A nanobody against a Lachnospiraceae HTH domain-containing protein

The starting design was a 112-residue nanobody, modelled against the strands of an HTH domain-containing protein from Lachnospiraceae. All structures and binding changes described here came from computation, not experiment.

Target sequence, possibly one domain of the protein: MLGGITPKANKKERAKQLIYELAETNSVVKSEDIVNLAEEKGISKRTLENAKKELGIKGKRIGESWYWKLDEIVKP

Starting nanobody: EVQLVESGGGLVQAGGSLRLSCVASGISSFNYLTAWYRQPPGNERDWVATILGTTPSYADSVKGRFTVSRDNAKNTLYLQMNSLEPEDTATYYCWDFKYEIWGQGTLVTVSS

Computed backbone of the complex, before any changes:
């Protein structure tokens, strides 16, 4: 199998990149907002949650909503 | 150091209005998640409202009566409370998600 094809990021890597981009300007995001944004970009909720787990992102419930802490994410 | 200081509490008759303020010091970021909680006498602290950036969320018991807003130039969070009821009597606290700190609270008493 020849490797002349430019690799596309797999679904999880695309989800991690989205999270990283949000973390550059946000220390916290509302869970439903990032889920909606991911879906707009073709990233399923399941894929996004797998990326969240891999990045060690902590969530916290406030009222009836969940929020993700993005301030501790280590890029590359 | 990071501090939150609430003010604006007092005694008000049912149906009245108050505006609470929460001034943050030592915080310069705009996109904070901050919240208002209240603790009725002899009860646990209950969530009232949250603001993330400019987007608010409210507990069902206060929707339509309370409005949270933020003035980033002053690092101040506001809670406008209208149509107050005796059940709104509580010490009101602001809380910061990033630093997980509370203010000292401001007492609101609503008389019937």
């Amino acid at each position: 199998m020849l490797g002349g094809i430019t690799p596309k990021a797999n679904k999880k890597e695309r989800a991690k990149q989205l999270i990283y981009e949000l973390a550059e300007t946000n220390s916290v995001v509302k869970s439903e907002d990032i889920v909606n944004l991911a879906e707009e970009k073709g990233i399923s909720k399941r894929t996004l949650e797998n990326a969240k787990k891999e990045l060690g992102i902590k969530g916290k419930r406030i009222g009836e909503s969940w929020y993700w802490k993005l301030d501790e994410i280590v890029k590359p | 150091e990071v501090q939150l200081v609430e003010s604006g509490g007092g005694l008000v008759q049912a149906g009245g209005s108050l505006r609470l303020s929460c001034v943050a010091s030592g915080i310069s970021s705009f996109n904070y998640l901050t919240a208002w909680y209240r603790q009725p006498p002899g009860n646990e602290r209950d969530w009232v409202a949250t603001i993330l950036g400019t987007t608010p969320s409210y507990a069902d018991s206060v929707k339509g009566r309370f409005t949270v807003s933020r003035d980033n130039a002053k690092n101040t969070l506001y809670l406008q409370m209208n149509s107050l009821e005796p059940e709104d009597t509580a010490t009101y606290y602001c809380w910061d998600f990033k630093y997980e700190i509370w203010g000292q609270g401001t007492l609101v008493t609503v008389s019937s």

Numbering is sequential along each chain, without an antibody scheme. The binder's L33 (CDR1), L52 (CDR2), W95 and F97 (both CDR3) together covered a patch formed by target V28, V29, I62 and Y67, along with K60 and K69. Binder E100 made a salt bridge to target K69. In the framework, W47 rested on target G63, and D60 lay near the like-charged target E64. Each variant was built on, and compared with, the best design so far, called the template.

The first variant combined T to E at position 50, L to M at position 52 and W to D at position 95. T50 had grazed target I62 and Y67, L52 had contacted V29 and Y67, and W95 had covered K60 and I62. Predicted affinity fell sharply, and no reliable binding arrangement emerged. Placing two acids against a hydrophobic patch was a plausible cause, though no mutation was isolated.

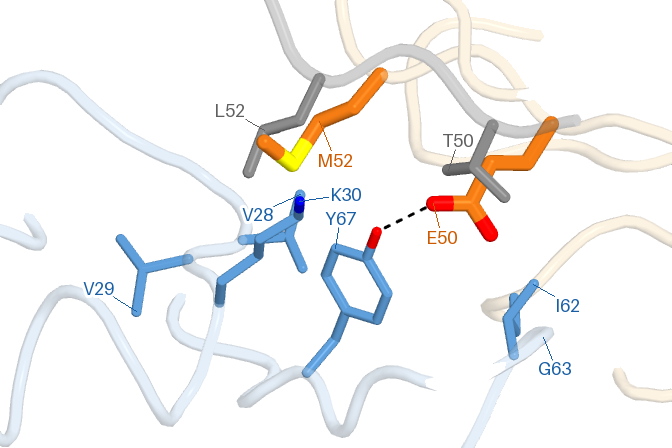
L to M at position 52 and T to E at position 50 near target I62 and Y67, with old side chains gray, new ones orange and target residues blue. In every panel, a dashed line is a polar contact in that particular model; the text goes by what most predictions agree on, which may be fewer bonds.

Next came S to E at position 57, where the CDR2 serine only brushed target K30 and Y67. Predicted affinity rose, and this became the template. The glutamate formed a salt bridge with target K30 and hydrogen bonds to S65 and Y67, suggesting that its length and charge suited this polar edge of the patch.

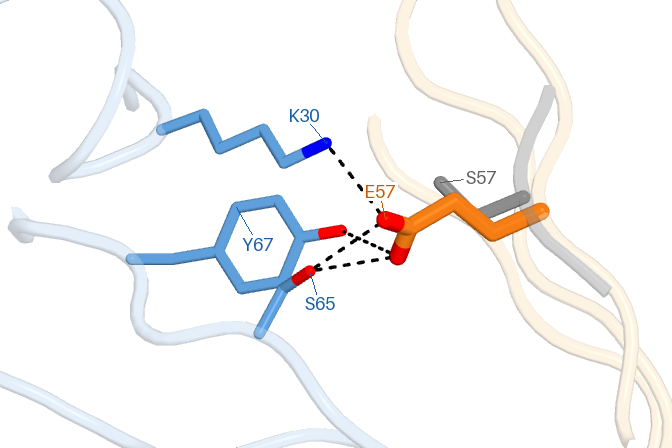
S to E at position 57, with target K30, S65 and Y67.

Another variant joined Y to N at position 32, P to T at position 56 and F to L at position 97. Y32 and P56 had no lasting target contacts, while F97 lay against target V28, K60, I62, Y67 and K69. Predicted affinity rose, so all three were carried forward. L97 kept those partners except Y67, N32 grazed target S27 and V28, and T56 stayed clear. Leucine may have fitted better, but the other mutations could have helped through loop shape.

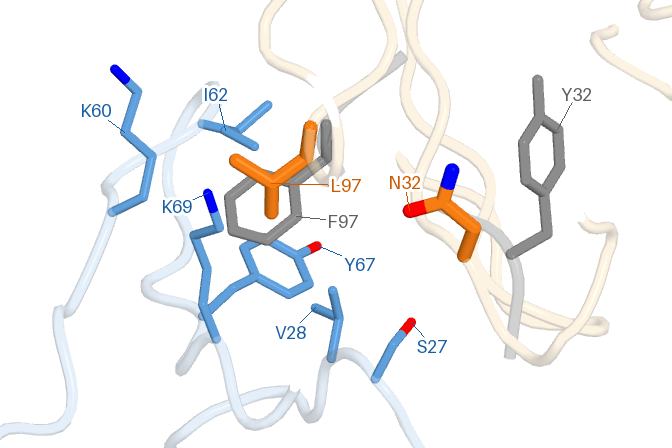
F to L at position 97 and Y to N at position 32, with target S27, V28, K60, I62 and K69.

T to L at position 34 was then tried with two reversions, E to S at position 57 and L to F at position 97. T34 was off the interface, E57 bonded to target K30, S65 and Y67, and L97 contacted V28, K60, I62 and K69. The result was a fall in predicted affinity. L34 remained clear and F97 matched leucine's partners, but S57 only grazed target Y67, making the lost polar bonds the likeliest cause.

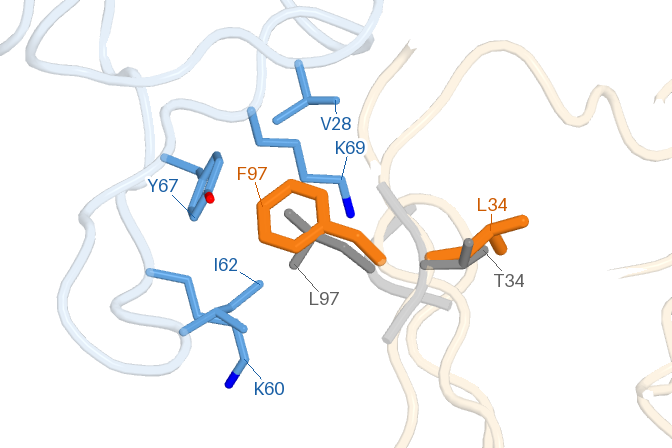
L to F at position 97 and T to L at position 34, with target V28, K60, I62 and K69.

L to R at position 52 replaced a CDR2 leucine that rested on target Y67. Predicted affinity fell. Arginine left the tyrosine, lying against target V28 and forming a salt bridge with target D33, which apparently did not repay the lost packing.

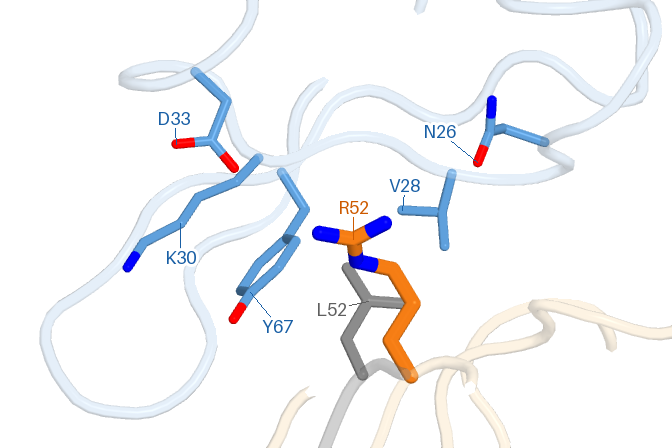
L to R at position 52, with target V28, D33 and Y67.

The same leucine beside target Y67 was changed by L to P at position 52. Predicted affinity fell steeply. Proline scarcely reached the tyrosine, and its constrained backbone may also have distorted the loop.

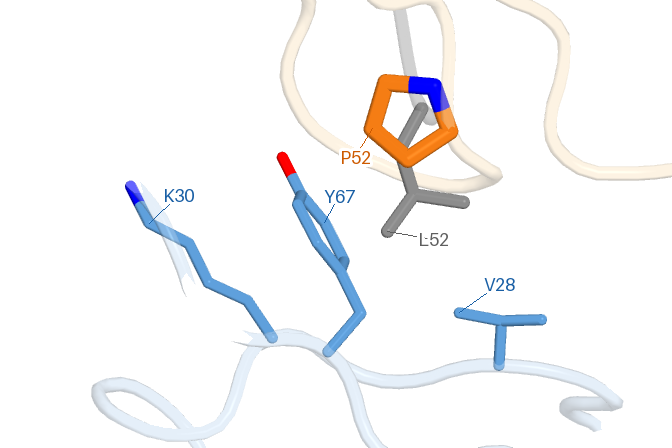
L to P at position 52, with target V28, K30 and Y67.

With L to K at position 52, again at the contact with target Y67, predicted affinity fell. Lysine hydrogen-bonded to target N26 and leaned on V28. As with arginine, a new polar partner seemed a poor exchange for covering the aromatic ring.

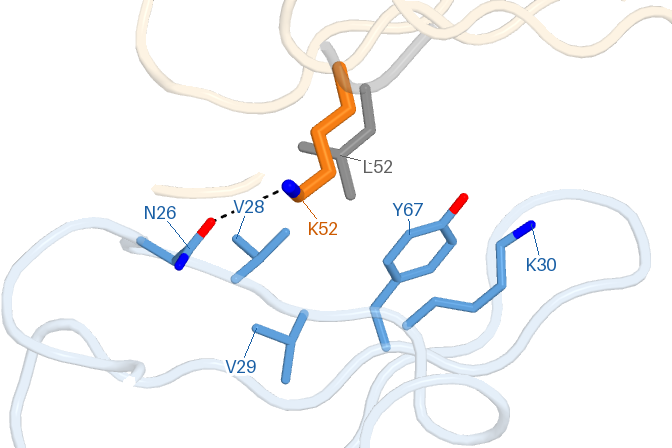
L to K at position 52, with target N26, V28 and Y67.

L to G at position 52 removed the side chain that met target Y67. The fall in predicted affinity was large. Glycine made no lasting contact, and although binder T55 moved onto the tyrosine, it probably could not replace the missing hydrophobic bulk.

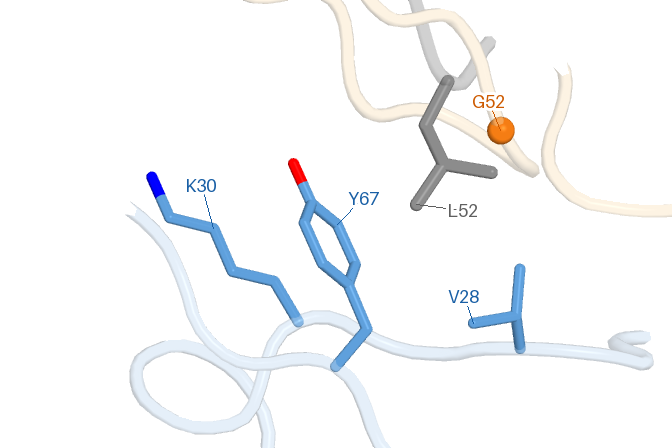
L to G at position 52, with target V28, K30 and Y67.

A further variant combined T to V at position 50, E to Y at position 57 and K to D at position 98. T50 had skimmed target I62 and Y67, E57 had bonded to K30, S65 and Y67, and K98 had rested against D71. Predicted affinity fell sharply. V50 met target I62, while Y57 lay on K30 and Y67 without the polar bonds. D98 paired with target K69 but sat near the acidic D71, and binder E100 lost its own bridge to K69. Disrupted charge pairing at either site could have contributed.

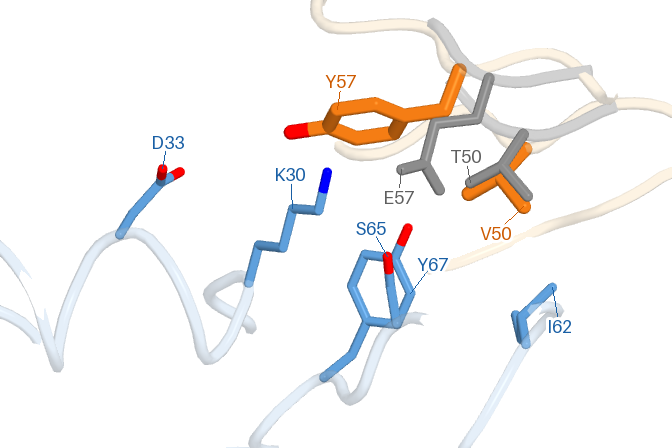
E to Y at position 57 and T to V at position 50, with target K30, I62, S65 and Y67.

L to V at position 97 shortened the residue spanning target V28, K60, I62 and K69. Predicted affinity fell. Valine kept the two lysines but lost V28 and I62, suggesting that leucine's reach to the hydrophobic residues mattered.

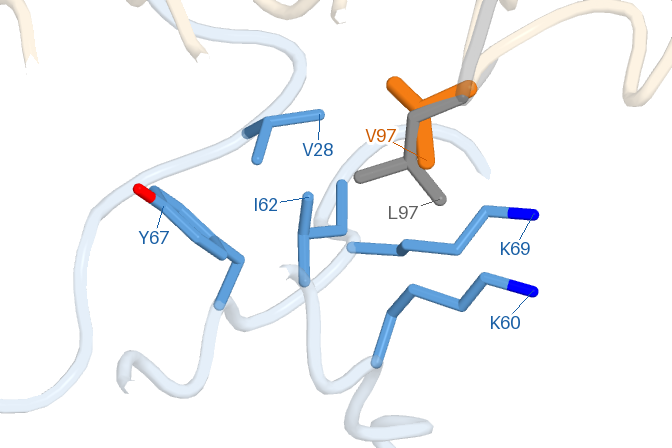
L to V at position 97, with target V28, K60, I62 and K69.

Next were F to W at position 30, L to Y at position 33 and L to D at position 97. Binder F30 had grazed target S27, L33 had covered target I62 and Y67, and L97 had spanned V28, K60, I62 and K69. Predicted affinity fell a long way, and the binder could not be placed with confidence. Burying aspartate or crowding the patch with tyrosine might explain this, but their effects could not be separated.

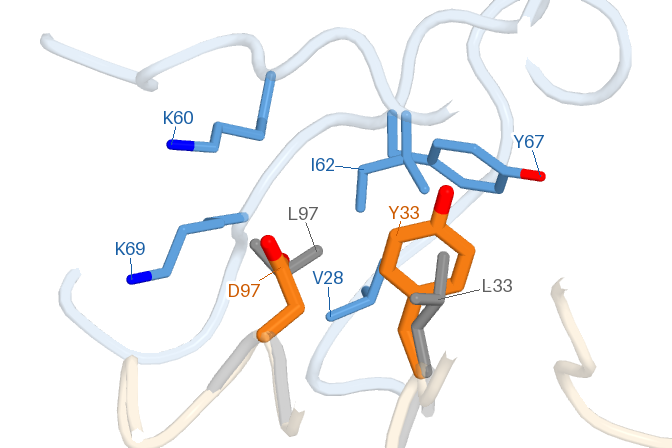
L to D at position 97 and L to Y at position 33, laid onto the template's pose beside target V28, I62 and Y67.

F to V at position 30 altered the CDR1 residue that brushed target S27. Predicted affinity was about unchanged, and the template was kept. Valine made no lasting contact, while binder N31 gained contacts with target N26 and V28, and L97 lost target I62. The phenylalanine ring seemed dispensable.

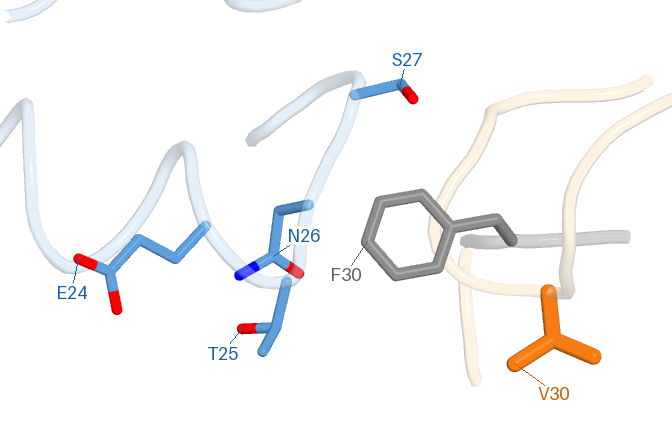
F to V at position 30, with target E24, T25, N26 and S27.

L to D at position 52 returned to the leucine on target Y67. Predicted affinity fell heavily. Aspartate still lay against the tyrosine, so contacts alone did not explain the result. The likely cost was stripping water from a charge without giving it a partner.

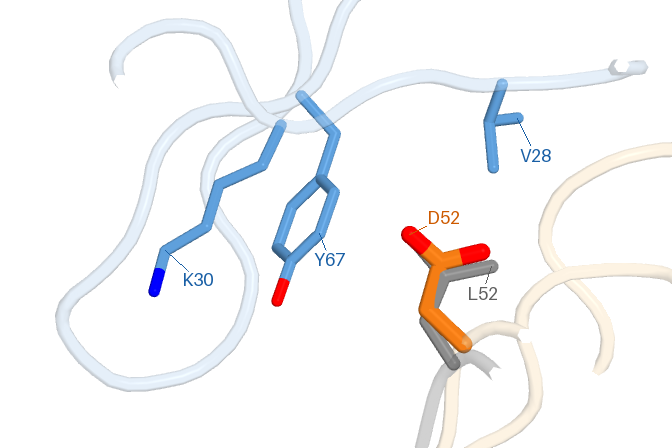
L to D at position 52, with target V28, K30 and Y67.

W to Y at position 95 replaced a tryptophan that by now only skimmed target I62. Predicted affinity rose, and the variant became the template. Tyrosine settled against I62, and binder N31 gained contact with target N26. The smaller ring may have let the surfaces seat more closely.

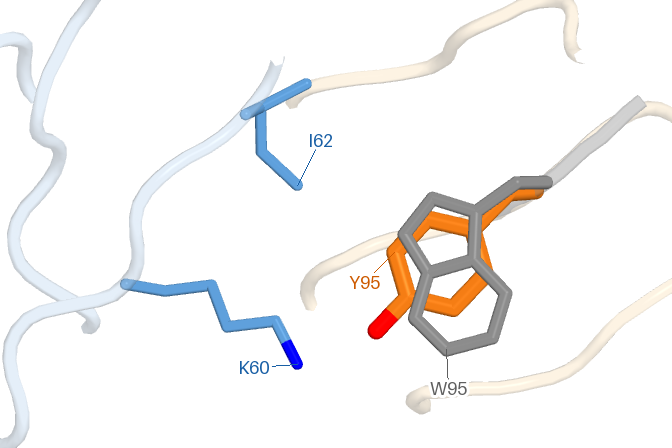
W to Y at position 95, with target K60 and I62.

The following variant carried T to M at position 50, E to Q at position 57 and L to W at position 97. T50 had grazed target I62 and Y67, E57 had bonded to K30, S65 and Y67, and L97 had contacted V28, K60, I62 and K69. A large fall in predicted affinity followed. M50 covered target I62 and Y67, and Q57 kept the hydrogen bonds without the salt bridge. W97 spread onto target G59, Y67 and W68 but left I62, while binder N31 lost target N26 and S27. The missing charge and a shift forced by added bulk were both plausible causes.

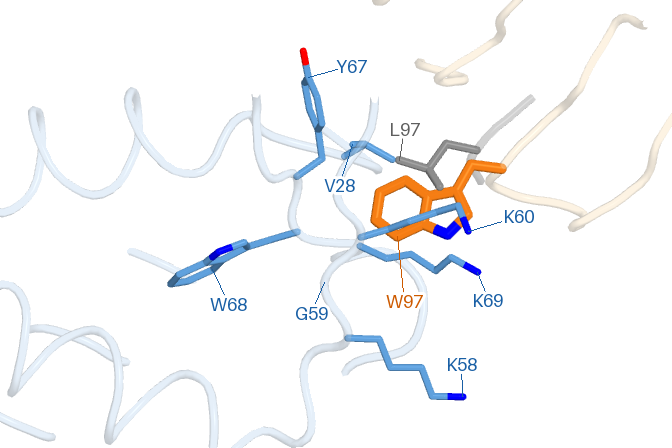
L to W at position 97, with target V28, G59, K60, Y67, W68 and K69.

S to A at position 29 changed a CDR1 serine in light contact with target S27. Predicted affinity held about level, and the mutation was not retained. Alanine made no lasting contact, so the hydroxyl had probably contributed little.

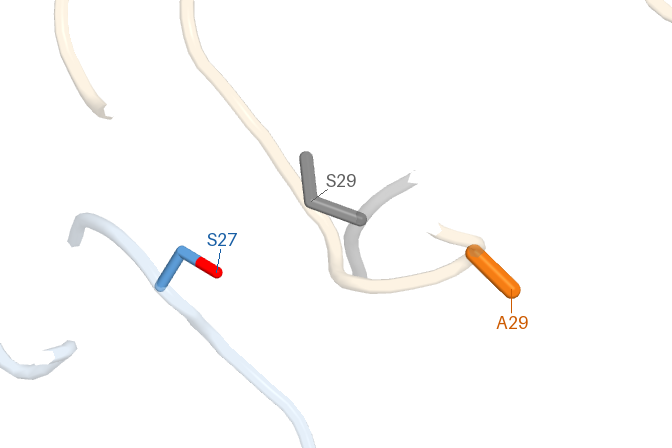
S to A at position 29, with target S27.

Y to F at position 95 removed the hydroxyl from the ring on target I62. There was no clear change in predicted affinity, and the template kept tyrosine. Phenylalanine held the same contact, and binder E100 gained a salt bridge to target K60. The ring appeared to matter more than the hydroxyl.

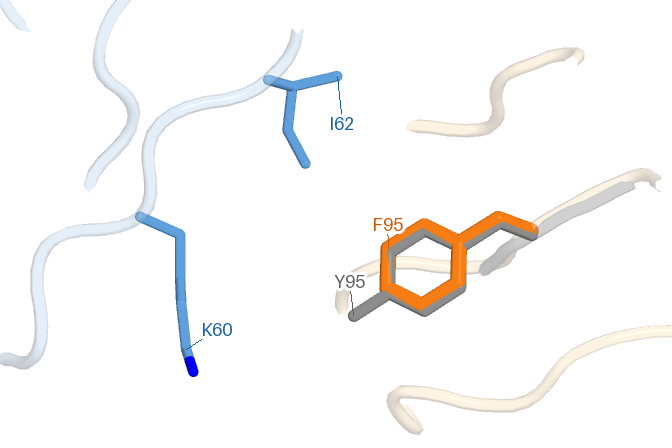
Y to F at position 95, with target K60 and I62.

Y to P at position 95 replaced that same partner of target I62. Predicted affinity fell steeply. Proline made no lasting contact, binder L97 lost target V28 and K60, and N31 lost its backbone bond to target S27. These wider losses suggested an altered CDR3 shape as well as missing packing.

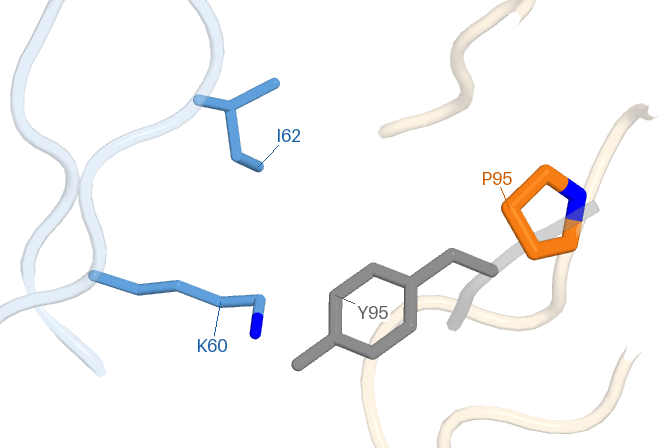
Y to P at position 95, with target K60 and I62.

Another variant brought together L to M at position 33, L to F at position 52 and E to Q at position 57. L33 had covered target I62 and Y67, L52 now contacted V28, V29 and Y67, and E57 bonded to K30, S65 and Y67. Predicted affinity fell. M33 and F52 kept their partners, with F52 adding target K30, but Q57 retained only the bond to S65, and binder N31 lost target N26 and S27. The lost polar bonds were a likely cause, though no single mutation could be blamed.

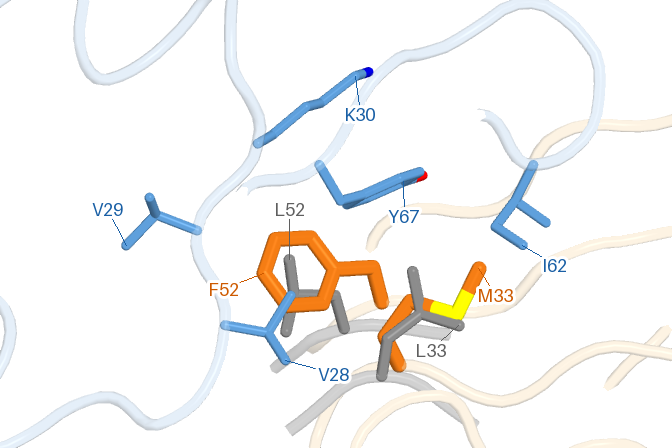
L to F at position 52 and L to M at position 33, with target V28, V29, K30, I62 and Y67.

The best design overall had this sequence: EVQLVESGGGLVQAGGSLRLSCVASGISSFNNLTAWYRQPPGNERDWVATILGTTTEYADSVKGRFTVSRDNAKNTLYLQMNSLEPEDTATYYCYDLKYEIWGQGTLVTVSS

It carried Y to N at position 32, P to T at position 56, S to E at position 57, W to Y at position 95 and F to L at position 97. Its predicted affinity had risen far above that of the start, and its interface was modelled with confidence.

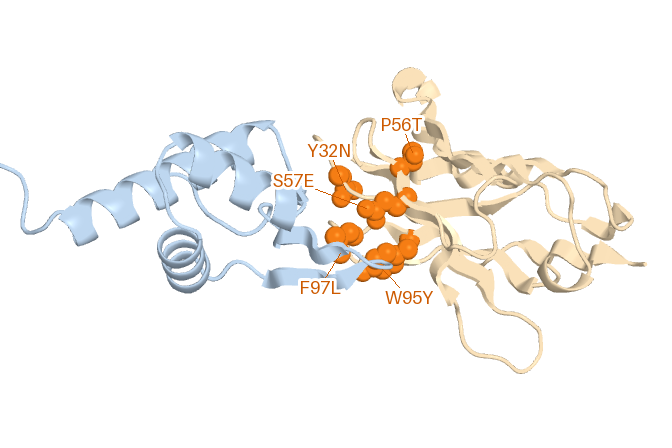
The whole final complex, with the target pale blue, the binder pale orange and side chains that differ from the start as orange spheres.

For this target, the predictions favored moderately sized hydrophobic side chains over V28, V29, I62 and Y67. Leucine did best at binder position 52, where long basic residues lowered predicted affinity and proline, glycine and aspartate lowered it greatly. Position 95 favored tyrosine or phenylalanine over tryptophan, and especially over proline. At position 97 leucine beat valine, while larger rings were tested only alongside other mutations. Binder L33 completed the patch but was never varied alone.

Around that core, the predictions favored glutamate at position 57, facing target K30, S65 and Y67. The best design also kept N31 bonded to the target backbone at S27 and V28, K98 beside target D71, and E100 paired with target K69, although these contributions were not isolated. Binder positions 29 and 30 tolerated smaller residues. The changes to avoid, on these predictions, were placing charge on the hydrophobic patch, substituting proline or glycine for its packing residues, and giving up the glutamate at its edge.